Shaping a nanobody to a helical patch on a sensor kinase

How do a few loops grip a surface built mostly from helices? The site here belongs to a heavy metal sensor signal transduction histidine kinase from Pseudomonadota. It mixes leucines, alanines and valine with charged arginines and aspartates, and most of its backbone is already hydrogen bonded within helices. A binder has to cover the greasy parts without stranding polar groups away from water.

The target sequence is: MKVLPMTWQRLVNDAGQTCPRCRDTGSEVQAAVERLRQALAPLGVEPQLQTQELSEATFLAEPVVSNRILINGEPIEHWLGAQTGTSPCCEQCGDNECRTLAMDGQTYEVIPQALIVRAGLIAATRMLDSTLPS

The starting design, a nanobody of 122 residues, is: QVQLVESGGGLVQAGASLRLSCAASGSINDSDLGIEGWYRQAPGKQRELVAAIYDFIGRINYADSVKGRFTISRDRAKNMVYLQMNSLKPEDTAVYYCNFFEVGEPELEDSWGQGTQVTVSS

Numbering runs sequentially along each chain and follows no antibody scheme. Every structure and every effect on binding here is a computed estimate, and none has been measured. Each variant makes one swap in the running best, which at first is the starting design.

After F56M, how well is this binder predicted to bind? Less well than before. Phe56, in the binder's CDR2 loop, rests against target Leu40, Leu43 and Leu121 and makes a backbone hydrogen bond with target Thr125. With methionine there, the binder cannot be placed on the target with confidence. A broad, rigid ring probably spans these leucines better than a thin, flexible chain does. The starting design stays.

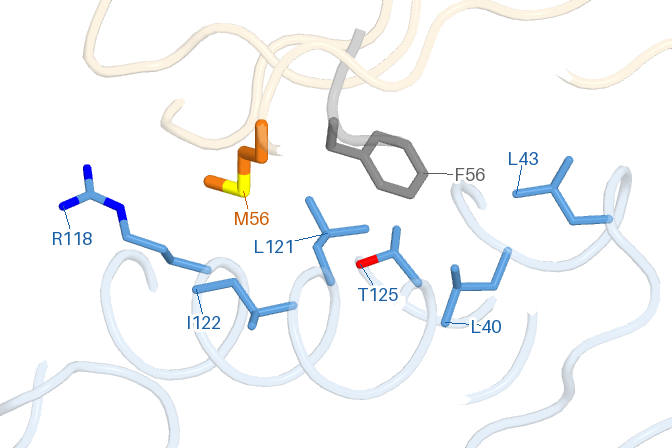
F56M, with the old side chain in gray, the new one in orange and target residues, including Leu40, Leu43, Leu121 and Thr125, in blue. Throughout, dashed lines are the polar contacts of just the one model drawn; some don't hold up in repeat predictions, and the text doesn't count them.

Is it true that I57L would impair recognition of the target? True, recognition is predicted to suffer. Ile57 of CDR2 leans on target Thr125, whereas the leucine variant has no dependable modelled position. The two side chains are isomers, so the difference presumably lies in shape, since leucine branches one carbon farther from the backbone. The swap is dropped.

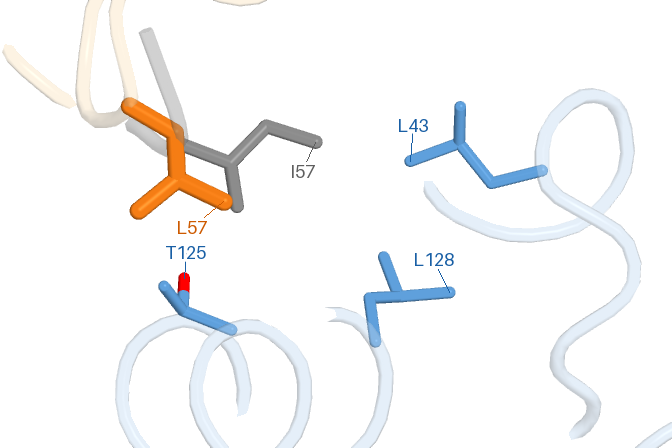
I57L, with the variant laid onto the earlier design's pose beside target Leu43, Thr125 and Leu128.

Is binding to the target diminished in the G104S variant? No, it is predicted to be enhanced. Gly104 of CDR3 only grazes target Arg35, and serine makes no lasting contact at all. The changes come elsewhere. Binder Arg59 gains a hydrogen bond to the backbone of target Leu128, and binder Leu108 meets target Gln113. Binder Glu105 gives up its backbone hydrogen bond with target Arg35 and settles against target Leu115. Serine allows fewer backbone shapes than glycine, so it may act by reshaping the loop and reseating the binder. This variant becomes the running best.

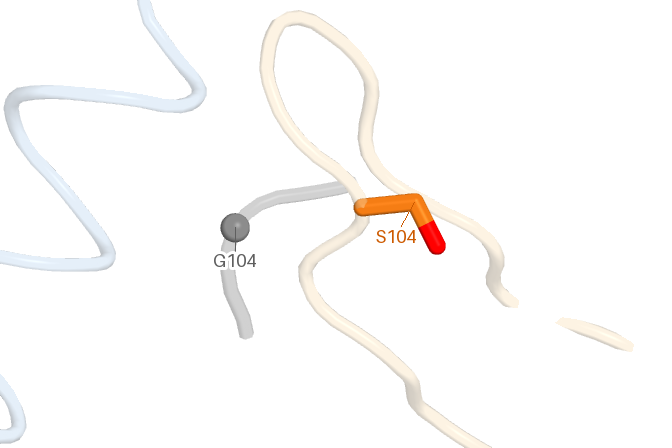
G104S, with the old binder laid onto the new pose and no target residue near enough to draw.

Does I57M give this binder better affinity than the running best has? Yes, better predicted affinity. In this design, binder Ile57 touches target Thr125 and Leu128. Methionine keeps both and also reaches target Leu43 and Ala124. Its long, unbranched chain seems to bridge the helical surfaces in a way that neither isoleucine nor leucine can.

Other contacts shift too. Binder Asp32 gains a salt bridge with target Arg118, and binder Tyr54 a hydrogen bond to the backbone of target Ala39. Binder Phe56 loses its contacts with target Leu40 and Leu43 and its backbone hydrogen bond with Thr125. The running best now carries G104S+I57M.

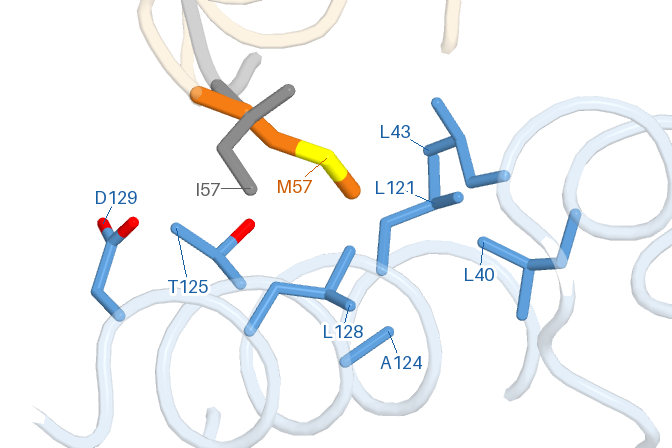
I57M among target residues that include Leu43, Ala124, Thr125 and Leu128.

Does L108F reduce binding to the target? Yes, predicted binding falls sharply. Leu108 of CDR3 nestles among target Arg35, Gln113, Ala114 and Val117. Phenylalanine keeps the others but loses Val117, and binder Arg59 loses its hydrogen bond to the backbone of target Leu128. The larger, flatter ring may fit poorly enough to disturb how the whole binder sits. Leucine stays.

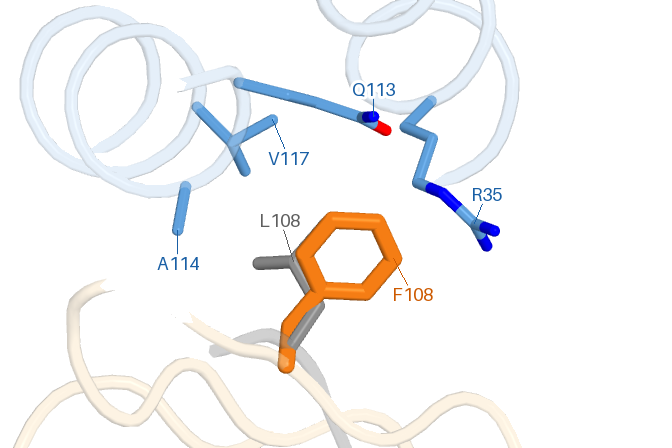
L108F beside target Arg35, Gln113, Ala114 and Val117.

If Y54F is introduced, is binding predicted to drop? Yes, it is. Tyr54 of CDR2 lies against target Leu43 and hydrogen bonds to the backbone of target Ala39. Phenylalanine, which lacks the hydroxyl, touches target Pro42 and Leu43 but loses that bond. Also gone are binder Asp32's salt bridge with target Arg118, binder Met57's contact with target Ala124 and binder Asn61's with target Pro42. The hydroxyl probably helps hold the loop in register, and tyrosine is kept.

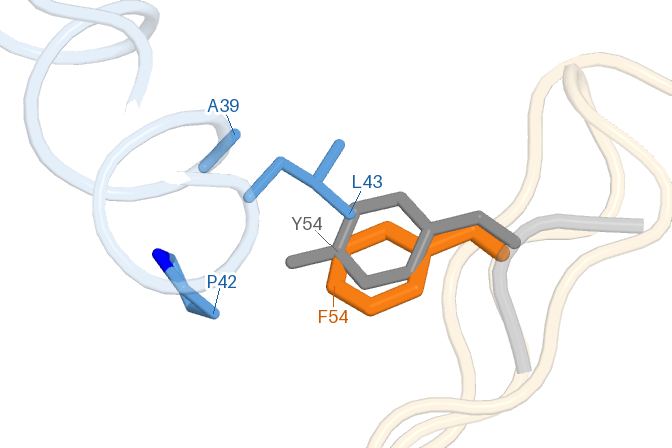
Y54F beside target Ala39, Pro42 and Leu43.

After F101L, how well is this binder expected to bind? Less well than the running best. Phe101 of CDR3 sits against target Val117, while leucine merely brushes target Arg35. New contacts appear elsewhere, with binder Leu33, Tyr54 and Pro106 meeting target Ile122, Ala39 and Tyr108 respectively, but they do not compensate. Leucine probably lacks the reach and breadth of the ring, so phenylalanine remains.

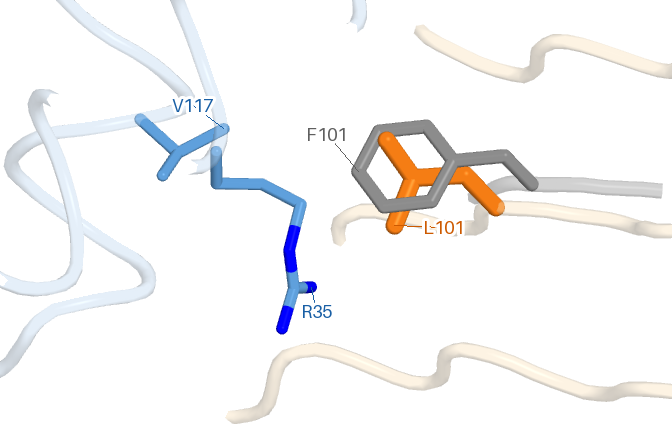
F101L beside target Arg35 and Val117.

Would it be true to say that V103G impairs recognition of the target? Yes, and the predicted damage is severe. Val103 of CDR3 presses against target Arg118, and with glycine no convincing complex emerges. Arginine has a hydrocarbon stem that offers valine a useful surface. Removing the valine side chain likely sacrifices that contact and loosens the loop as well. The running best is unchanged.

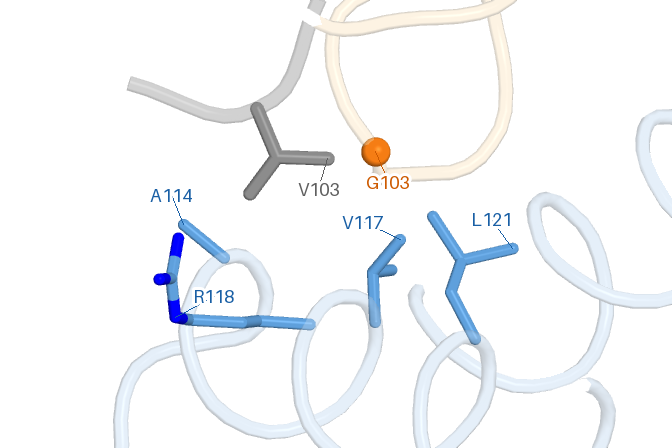
V103G, with the variant laid onto the earlier design's pose near target Ala114, Val117, Arg118 and Leu121.

Is binding diminished in the L108D variant? Yes, greatly so in the prediction. Binder Leu108 fits against target Arg35, Gln113, Ala114 and Val117, but the aspartate variant cannot be reliably positioned. An acid might look attractive near an arginine, yet burying its charge against alanine and valine would be costly. Taken with the phenylalanine result, this suggests a spot that favors both the greasiness and the shape of leucine, which is retained.

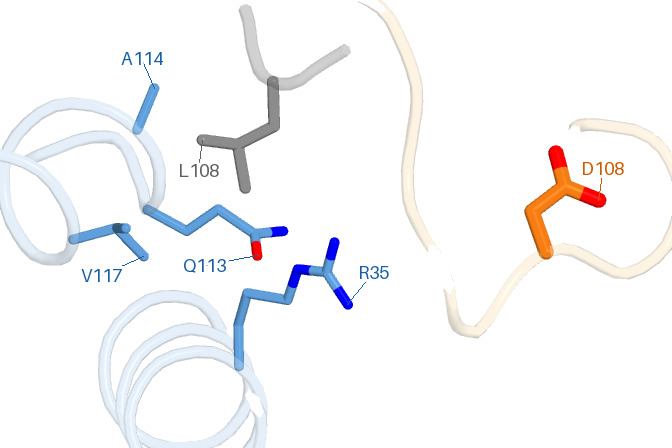
L108D, with the variant laid onto the earlier design's pose near target Arg35, Gln113, Ala114 and Val117.

Does I35F give better affinity than the running best has? No, much poorer predicted affinity. Binder Ile35, in CDR1, hardly reaches target Ala39, and phenylalanine only skims target Arg35. Meanwhile binder Met57 loses target Ala124, and binder Arg59 loses its hydrogen bond to the backbone of target Leu128. The bulky ring may crowd neighboring binder loops, so a residue can matter even with little contact of its own. The swap is discarded.

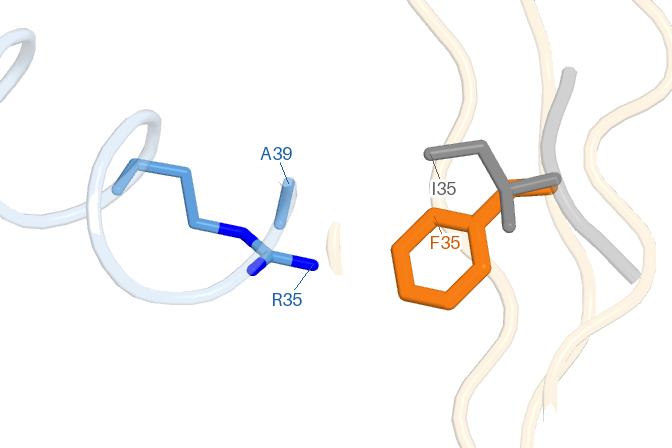
I35F in the binder, beside target Arg35 and Ala39.

Does D32P reduce binding to the target? No, predicted binding holds about level. Asp32 of CDR1 forms a salt bridge with target Arg118, and proline has no persistent contact. The bridge apparently contributes little, as often happens where water competes for the charges, though a stiffer loop could also offset its loss. With no gain, the running best keeps aspartate.

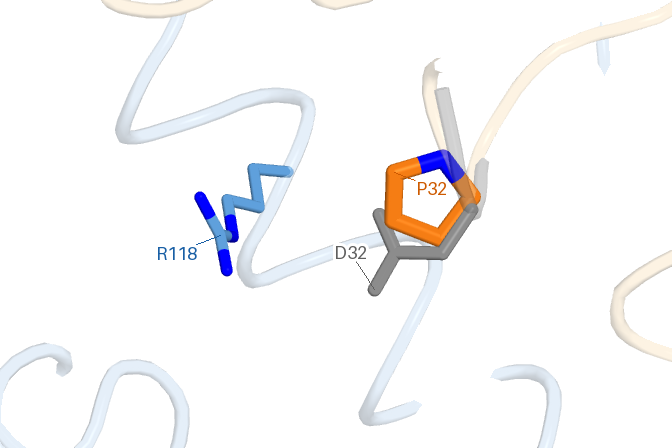
D32P beside target Arg118.

Assuming F101I is introduced, is binding predicted to drop? Yes, steeply. Where binder Phe101 reaches target Val117, isoleucine leaves the binder's whole placement uncertain. Both aliphatic replacements now fall short of the aromatic ring. Isoleucine may fare especially badly because it adds bulk next to the backbone while also giving up reach. Phenylalanine stays again.

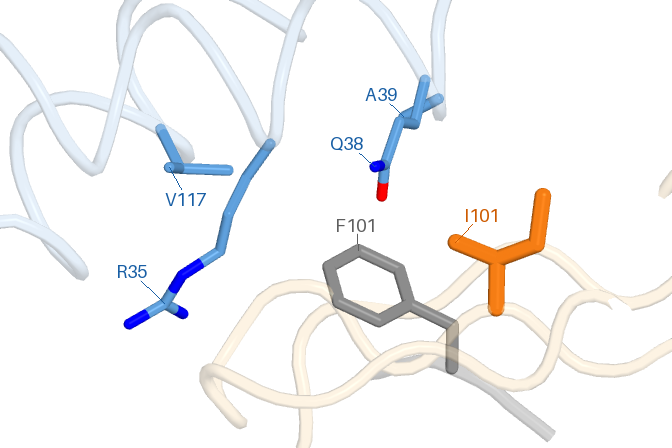
F101I near target Arg35, Gln38, Ala39 and Val117.

After G34V, how well does this binder bind? Probably better than before, according to the prediction. Neither glycine nor valine at this CDR1 position keeps any regular contact with the target, and binder Asp32 loses its salt bridge with target Arg118. The contacts do not explain the gain. Valine might steady the loop from within, but that is conjecture. The running best becomes G104S+I57M+G34V.

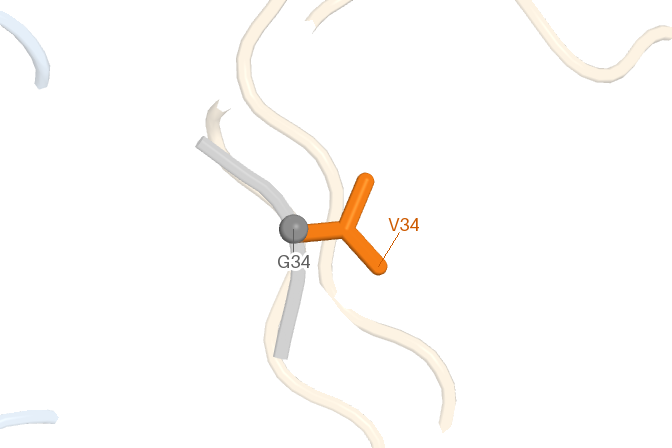
G34V, with no target residue close enough to draw.

Is it true that Y54D would impair recognition? True, recognition is expected to be badly impaired. Binder Tyr54 still hydrogen bonds to the backbone of target Ala39 and covers target Leu43, while the aspartate variant yields no trustworthy arrangement. Aspartate is short, charged and normally unable to donate a hydrogen bond from its side chain. It plausibly forfeits both of tyrosine's roles, where phenylalanine gives up only the polar one. The swap is not kept.

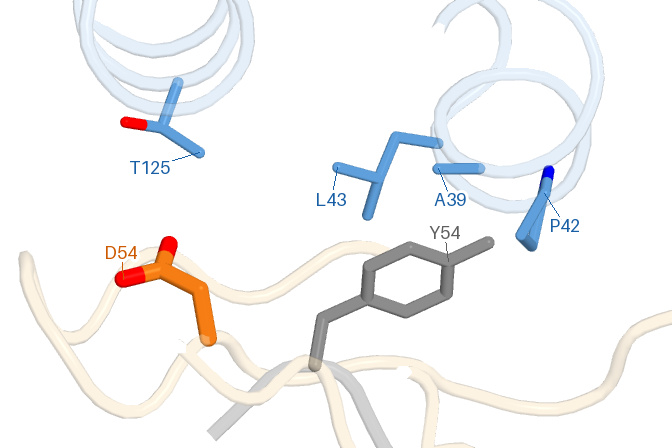
Y54D near target Ala39, Pro42, Leu43 and Thr125.

Is binding diminished in the P106W variant? No, modelled binding is enhanced. Pro106 of CDR3 makes only glancing contact with target Ala114, whereas tryptophan lies against target Tyr108. Binder Ser31 also gains a backbone hydrogen bond with target Arg118, and binder Leu33 and Val103 close onto target Leu121 and Val117 respectively. The broad indole is a natural partner for a tyrosine ring, and removing proline may also let the loop adjust. This swap joins the running best.

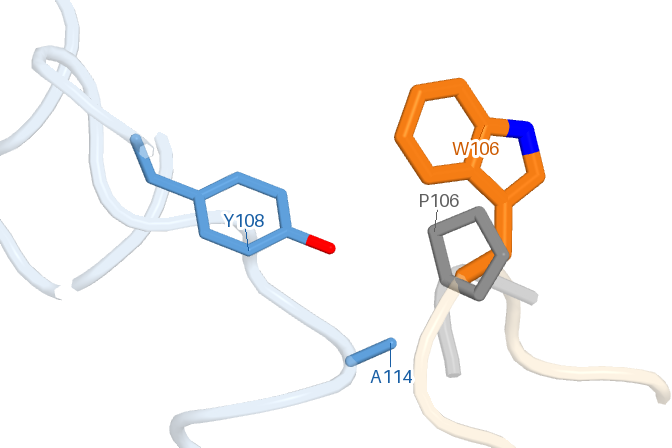
P106W beside target Tyr108 and Ala114.

With that tryptophan in place, does Y54D give better affinity than the running best has? No, computed affinity is again far poorer. Binder Tyr54 has the same bond to the backbone of target Ala39 and the same contact with Leu43, and aspartate once more leaves the complex ill defined. The added grip in CDR3 apparently cannot stand in for this CDR2 anchor, so tyrosine stays.

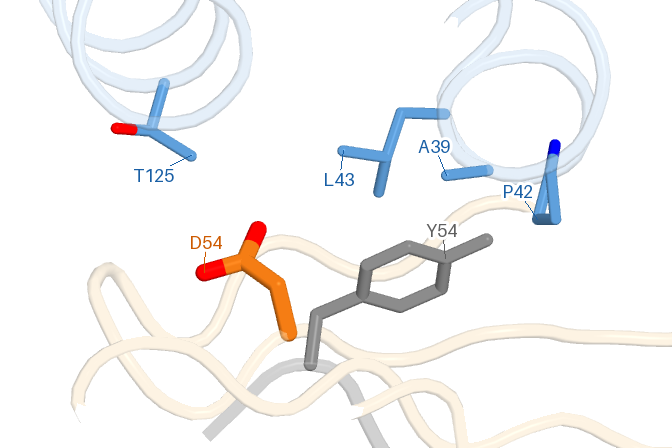
Y54D in the design carrying Trp106, near target Ala39, Pro42, Leu43 and Thr125.

The best design overall is G34V+I57M+G104S+P106W. It is predicted to bind far better than the start, and its interface is modelled with confidence.

Its sequence is: QVQLVESGGGLVQAGASLRLSCAASGSINDSDLVIEGWYRQAPGKQRELVAAIYDFMGRINYADSVKGRFTISRDRAKNMVYLQMNSLKPEDTAVYYCNFFEVSEWELEDSWGQGTQVTVSS

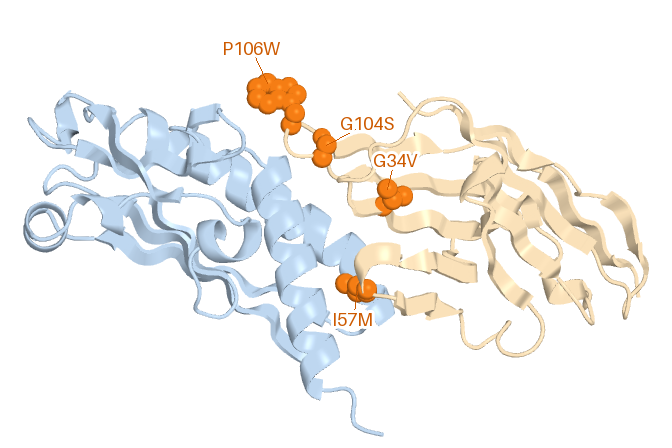
The whole final complex, with the target in pale blue, the binder in pale orange and the side chains that differ from the start as orange spheres.

So what does this target want from a binder? The predictions favor closely fitted hydrophobic side chains, held in place by hydrogen bonds to the target's backbone. In CDR2, that means tyrosine at 54 for both its ring and its hydroxyl, phenylalanine at 56 against target Leu121, and long, flexible methionine at 57 spanning target Leu43, Ala124, Thr125 and Leu128. Binder Arg59 and Asn61 add hydrogen bonds to the backbone of target Leu128 and Pro42 respectively, though no swap tests them.

In CDR3, the predictions favor an aromatic ring at 101, valine at 103 and leucine at 108, all gathered around target Val117, with tryptophan at 106 reaching target Tyr108. Binder Asp110 pairs with target Arg35, also untested. Valine at binder position 34 and serine at 104 are preferred to glycine even without sustained contact, perhaps because they shape the loops.

The predictions argue against aspartate at binder positions 54 and 108, against giving up the rings at 56 and 101, against glycine at 103, and against forcing phenylalanine into 35 or 108. The salt bridge to target Arg118 appears dispensable, while the exact shape of each greasy side chain seems to matter a great deal.